# Design review: a minibinder for a Flavobacteriaceae response regulator

The target was a response regulator from Flavobacteriaceae.

Target sequence: MLIDDNKIDLFVNQRIIEKYNPEVKTRVFNNGNSALSFLKLLDLKETIESETIPSVILLDINMPEMSGFNFFKEFKQLSTLLKNKIEVYILSSSTSPDDVRKAQNESLCAGYITKPLTVDKLKSLLDKSVNMIQDEPFKKIV

Starting binder sequence: PPYPGMPGMTDEETAYFYRRMTEYLREFPDDGEELTDEEIEAEVEELYEDFQAWLREQEAAAQ

Computed backbone of the complex, before any changes:
């Protein structure tokens, strides 16, 4: 799942992911509220086996209506079963130490990735997470 | 700029689109062939058309 108000970034990042793995389906949202509404709907269905549940969320923190950190406040309210299936990574153009520190302090944030999203950054995210690593440490990908 | 402005985009958005699509095209070269500046410009124009179609699909899905 991609959450970013920049439609150019949504378009190109979706294409990068599809080139990297054509079997991965990507769902895009241009604001956090729409993404949360979708996740809340999945939570209400009480289905654990839904293929529509994203395994990874790439979240932009620089959104005008909802900061990416406010997304985590709402995400925290979802059921534990749903949250345990989803890793949320911040994808941002900000290199601010304050933003990275906020992300590290967010218990539901799995990592921080700087824009632009590249194949190398995507490999670092997906290959390490898929290699049977339990409780992974916070990832900062530059 | 050596290419025409893209409808519905500012000069800054157009420059960003061109730069980002060029980076994308160079990351995924067909058969390891390097694209000329002319080939990149043509591919970016095709990507712009794809982007506009993609935007219409996203707007329809938001209904």
């Amino acid at each position: 799942m991609l959450i970013d108000d920049n439609k150019i970034d949504l378009f190109v990042n979706q294409r990068i992911i599809e080139k990297y793995n054509p079997e991965v389906k990507t769902r895009v949202f241009n604001n956090g509220n729409s993404a949360l509404s979708f996740l809340k709907l999945l939570d209400l269905k009480e289905t654990i086996e839904s293929e529509t549940i994203p395994s990874v969320i790439l979240l932009d923190i620089n959104m005008p209506e909802m900061s990416g950190f406010n997304f985590f406040k709402e995400f925290k309210q979802l059921s534990t079963l749903l949250k345990n299936k989803i890793e949320v990574y911040i994808l941002s153009s900000s290199t601010s130490p304050d933003d990275v520190r906020k992300a590290q302090n967010e218990s539901l944030c799995a990592g921080y990735i700087t824009k632009p999203l590249t194949v190398d950054k995507l490999k670092s995210l997906l290959d390490k997470s898929v290699n049977m690593i339990q409780d992974e440490p916070f990832k900062k990908i530059v | 700029p050596p290419y025409p402005g893209m409808p519905g985009m500012t000069d800054e958005e157009t420059a960003y689109f061109y730069r980002r699509m060029t980076e994308y095209l160079r990351e995924f070269p067909d058969d390891g062939e390097e694209l000329t500046d002319e080939e990149i410009e043509a591919e970016v124009e095709e990507l712009y058309e794809d982007f506009q179609a993609w935007l219409r699909e996203q707007e329809a899905a938001a209904q």

All structures and outcomes described here were predicted by computation, and none was measured in an experiment.

## The N-terminus and the aromatic core

The first substitution in the binder, P1S, was predicted to boost binding. Neither proline nor serine held a steady target contact at this end of the chain, and elsewhere binder F17 lost its contact with target F11, so the contacts did not explain the gain. The mutant became the current lead.

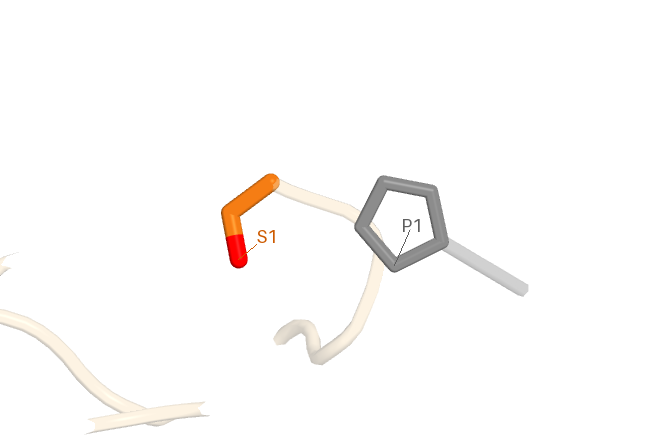
P1S, with the old binder laid onto the new pose, the old side chain gray and the new one orange; target residues, blue in close-ups, were too distant to draw. These views use one predicted model apiece and draw its polar contacts as dashes; the text counts only contacts that most of the models share.

F17W+R20Y+F51L was predicted to diminish binding and was not kept. On the binder's first helix, W17 added target F11 to its contact with I8, and Y20 reached target P116 as well as V12. On the second helix, however, the smaller L51 kept target F11 but gave up K7 and I8. The pose shifted, and binder Y24 left target V12. The new contacts apparently did not make up for this rearrangement, though no single substitution could be blamed.

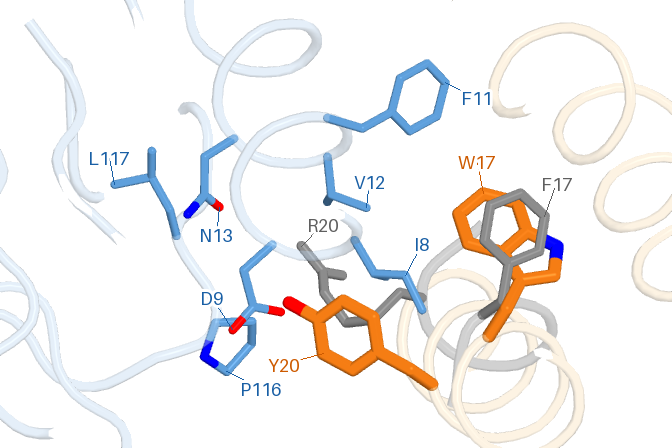
R20Y and F17W, with target I8, F11, V12 and P116 among the residues drawn.

## The first helix and its flanking loops

A predicted boost in binding followed from F28Y, in the loop after the first helix. Tyrosine preserved the ring's packing against target I16, K19 and V119 and added a hydrogen bond to the V119 backbone, while binder E27 lost its own hydrogen bond and packing there. Supplying both interactions from one fairly rigid side chain may have suited this site better than relying on a flexible glutamate. F28Y joined P1S in the current lead.

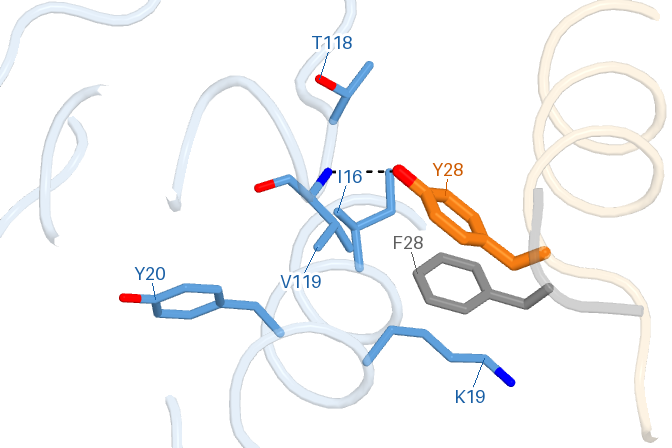
F28Y beside target I16, K19, Y20, T118 and V119.

M6L+Y24F+D30P left predicted binding about the same, and the current lead stood. In the first helix, F24 lay against target V12, R15, I16 and K19 just as tyrosine had. In the loops, P30 gave up the aspartate's salt bridge to target K19, and position 6 stayed clear of the target. In this combination, neither that salt bridge nor the Y24 hydroxyl appeared essential.

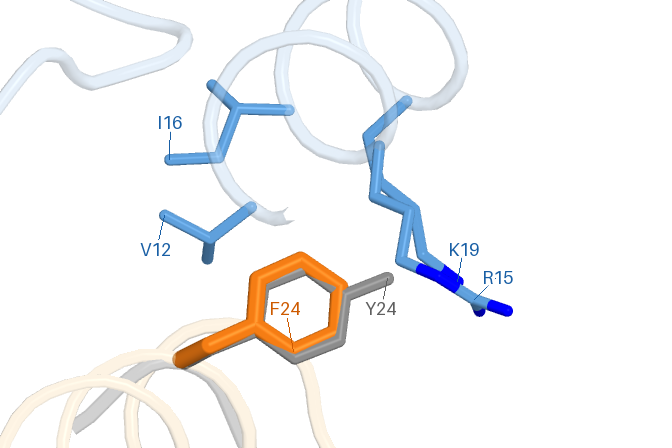
Y24F beside target V12, R15, I16 and K19.

R20A+Y28D+L47M was predicted to diminish binding greatly and was dropped. The short, charged D28 only grazed target K19, losing the ring's packing and its hydrogen bond to target V119. A20 still met target V12 but could not hydrogen-bond to the target L117 backbone, while position 47, on the second helix, remained marginal. Binder Y24 also lost target V12. Removing a ring from a largely nonpolar patch was a plausible cause, although Y28D was not tried alone.

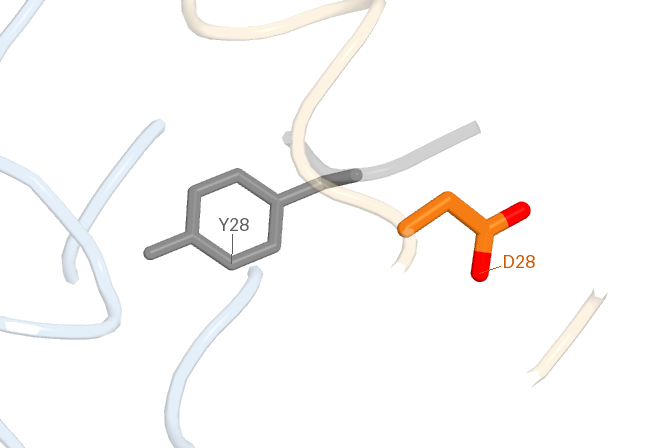
Y28D, with the old binder laid onto the new pose and no target residue near enough to draw.

P7R made no appreciable difference to predicted binding and was not adopted. It put a positive charge in the N-terminal loop, but neither proline nor arginine engaged the target steadily.

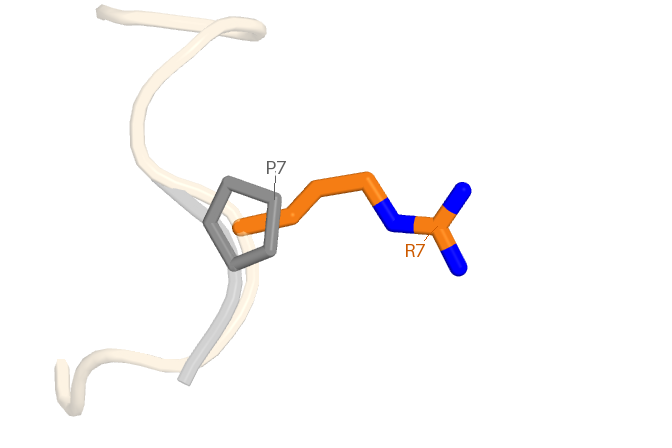
P7R, with no target residue in drawing range.

Predicted binding also held level with R20M. Arginine had rested against target V12 and hydrogen-bonded to the L117 backbone, whereas methionine only brushed target D9 and V12. Binder D50 lost target F11 as well. These interactions therefore seemed to contribute little on balance, and the current lead kept R20.

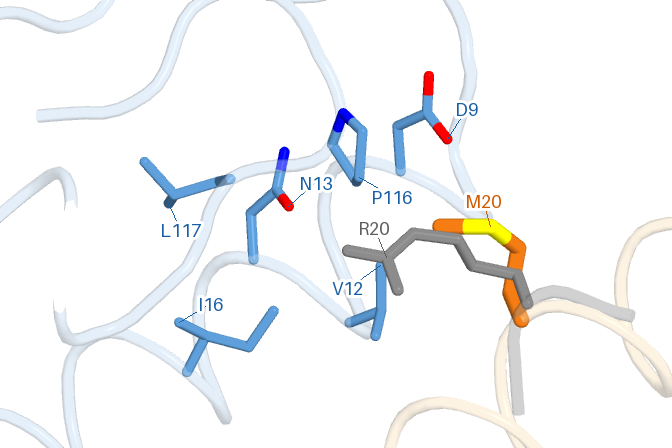
R20M among target D9, V12, N13, I16, P116 and L117.

The mutant R20K+Y28F+L47K was predicted to diminish binding and was set aside. F28 still packed well but lacked the hydroxyl that bonded to target V119. K20 lost the hydrogen bond to target L117, both lysines made only glancing contacts, and binder Y24 slipped off target V12. The result agreed with the earlier preference for tyrosine at position 28, but the lysines may have shared in the cost.

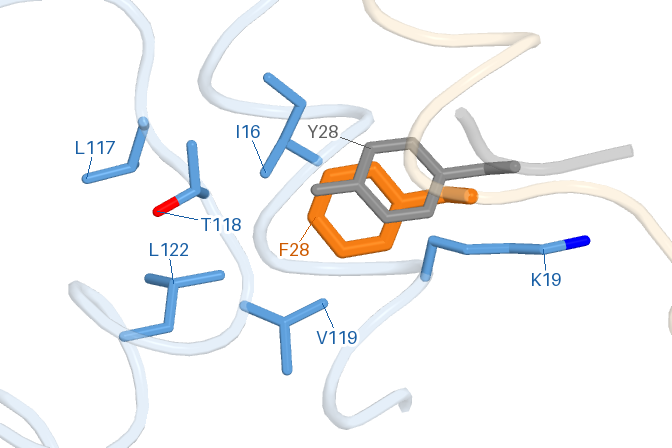
Y28F beside target I16, K19, L117, T118, V119 and L122.

With G5Y, predicted binding was essentially unchanged, so the current lead stayed. The large ring found no lasting target contact from the N-terminal loop, where glycine had made none either.

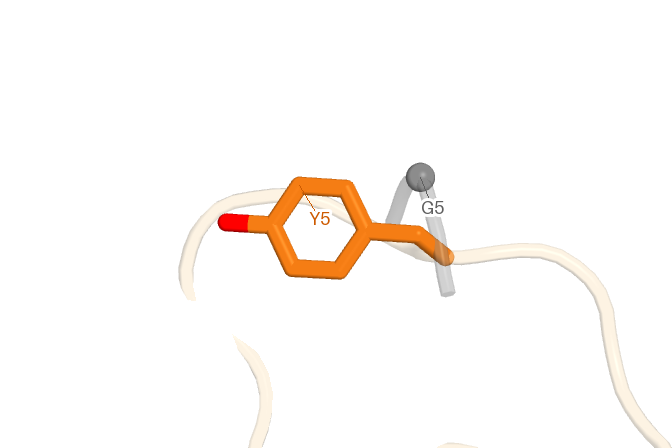
G5Y, with no target residue close enough to show.

P4E+P7R+E23M was predicted to boost binding. On the first helix, E23 had made no steady contact, whereas M23 settled against target P116, a reasonable pairing of a flexible nonpolar chain with a proline ring. Loop positions 4 and 7 remained off the interface, and P7R alone had been neutral. M23 offered the most visible explanation, but its effect was not separated from those of the other two. All three were carried into the current lead.

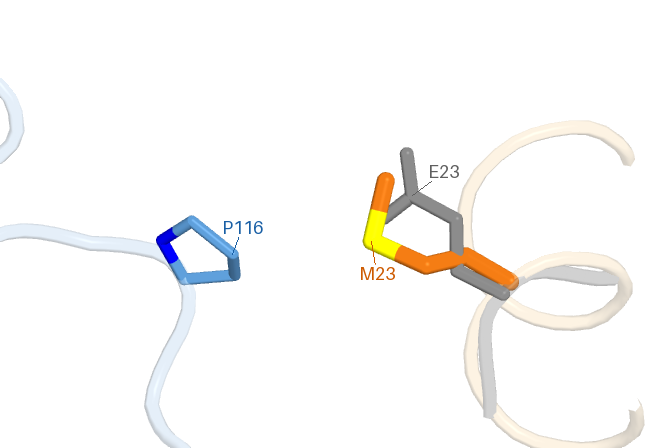
E23M beside target P116.

Tried on this new lead, G5Y again left predicted binding about where it was and was not retained. Position 5 still had no stable partner on the target. Binder D30 lost its salt bridge to target K19, a further sign that this pair mattered little.

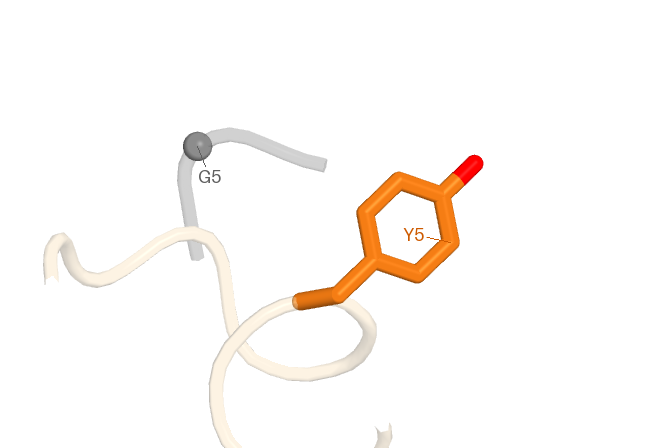
G5Y, with the old binder laid onto the new pose and no target residue within drawing range.

## The contacts around target V12

G5Y+M21A+Y24F was predicted to diminish binding and was discarded. M21, on the first helix, had covered target F11 and V12, and alanine was too short to reach either. F24 kept target R15, I16 and K19 but lost V12, binder Y28 lost target I16, and position 5 stayed unengaged. New contacts from binder M9 to target I8 and from binder W54 to target K7 apparently did not offset the thinner central packing.

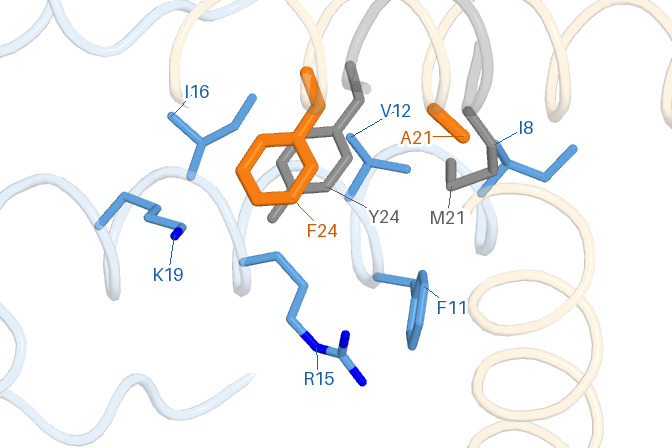
Y24F and M21A with target I8, F11, V12, R15, I16 and K19.

On its own, Y24F was predicted to diminish binding sharply, so the current lead kept tyrosine. Phenylalanine held target R15 and I16 but lost V12 and K19, and binder Y28 again came off target I16. Y24 had shown no hydrogen bond to the target, and F24 had been tolerated in an earlier combination where it kept all its packing. The seating of the ring thus seemed to matter, and to depend on the surrounding sequence. The contacts did not clearly explain why this mutant fared so badly when the one also carrying G5Y+M21A suffered less.

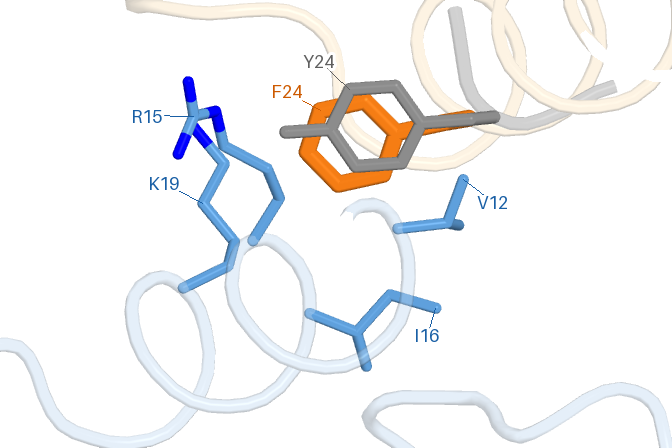
Y24F as a single substitution, with target V12, R15, I16 and K19.

## The two helices and the surface around target I8 and F11

D50E, on the second helix, was predicted to have little effect on binding and was not taken up. Aspartate had lain against target F11, while the longer glutamate formed a salt bridge with target R15 instead. The exchange appeared to be roughly even.

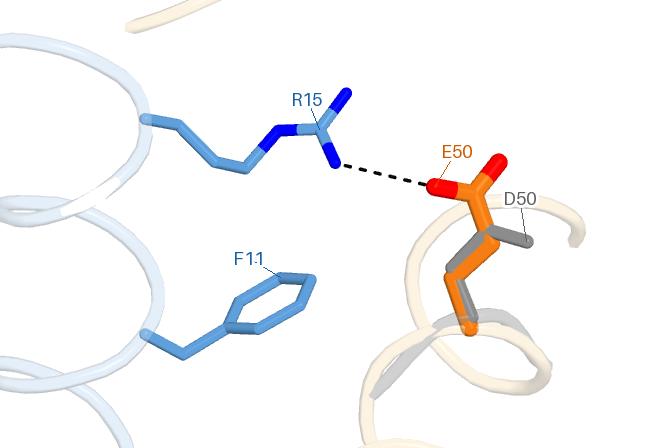
D50E beside target F11 and R15.

M9L produced no real change in predicted binding, and the current lead remained. Neither nonpolar side chain made a persistent target contact from this loop position.

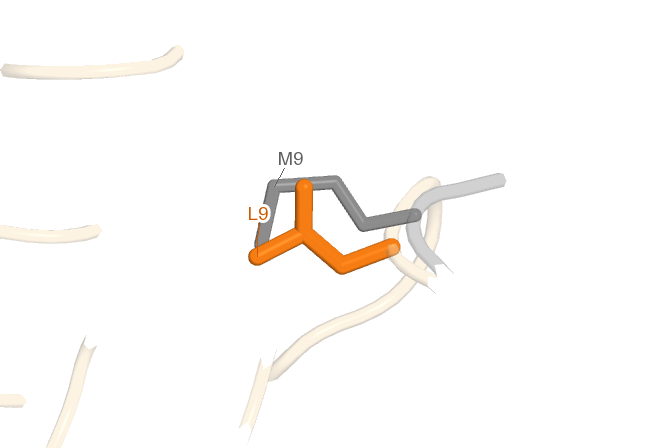
M9L, with no target residue near enough to appear.

Binding was predicted to diminish greatly with F17L+L47E+L55V, which was rejected. L17 kept target I8 but lost F11, and the shorter V55, on the second helix, scarcely reached target K7, where leucine had packed. E47 gained a salt bridge to target R15, yet binder M21 lost target F11 and binder Y24 lost target V12 and R15. The added contacts seemed a poor trade for this packing, though the substitutions were not tested separately.

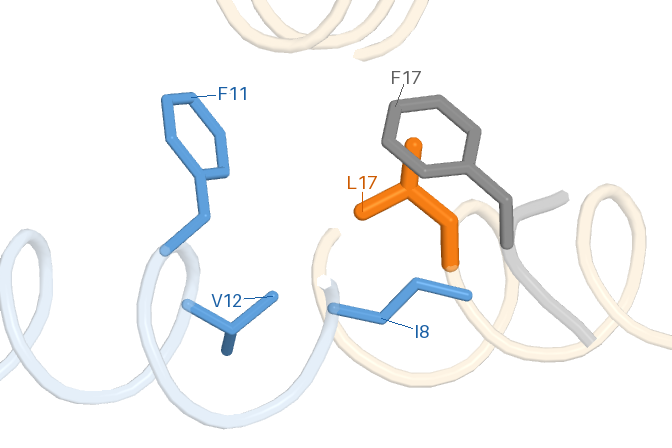
F17L beside target I8, F11 and V12.

F17N+M21Q+Y24R was predicted to diminish binding severely, and the current lead was retained. The original first-helix side chains had together covered target I8, F11, V12, R15, I16 and K19. With polar or charged replacements, the binder could not be placed reliably, so no new contacts could be assigned. The combination probably removed much of the nonpolar face on which docking depended.

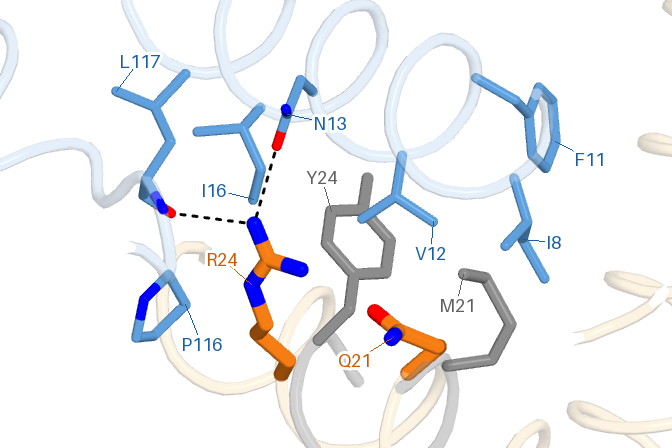
Y24R and M21Q, with target I8, F11, V12, I16 and P116 among the residues drawn.

## The whole interface

The best design carried P1S+P4E+P7R+E23M+F28Y. Together these were predicted to boost binding greatly over the start, and the interface was modelled with confidence.

Final binder sequence: SPYEGMRGMTDEETAYFYRRMTMYLREYPDDGEELTDEEIEAEVEELYEDFQAWLREQEAAAQ

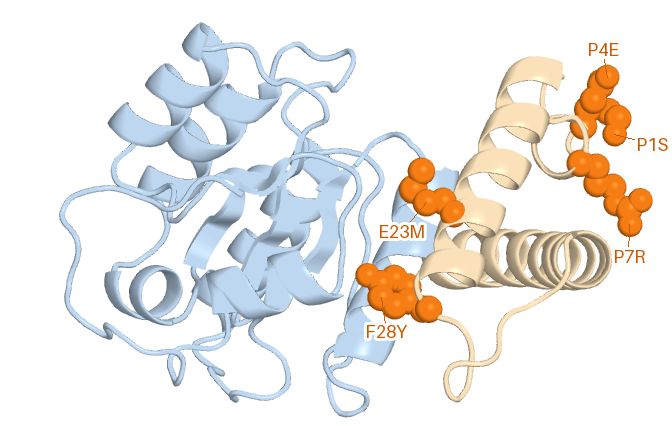
The final complex, with the target pale blue, the binder pale orange and the side chains that differed from the start as orange spheres.

The predictions favored a continuous aromatic and nonpolar face over target I8, F11, V12 and I16, supplied by binder F17, M21 and Y24. Every losing mutant with a reliable pose lost the contact between binder position 24 and target V12. At binder position 28 they favored tyrosine, which combined packing with a hydrogen bond to the target V119 backbone. Methionine at position 23, against target P116, belonged to a favored combination.

On the second helix, binder F51, W54 and L55 covered the region around target K7 and F11. Binder Y16 and W54 also hydrogen-bonded to target D9 and Q14, respectively, but neither was varied.

The predictions disfavored combinations that shrank the core side chains or made them polar, and Y24F was a risk despite its conservative look. Binder R20 tolerated methionine, salt bridges at the rim showed no clear benefit, and most single substitutions in the N-terminal loop were neutral. Above all, the predictions favored keeping the central rings seated against the target.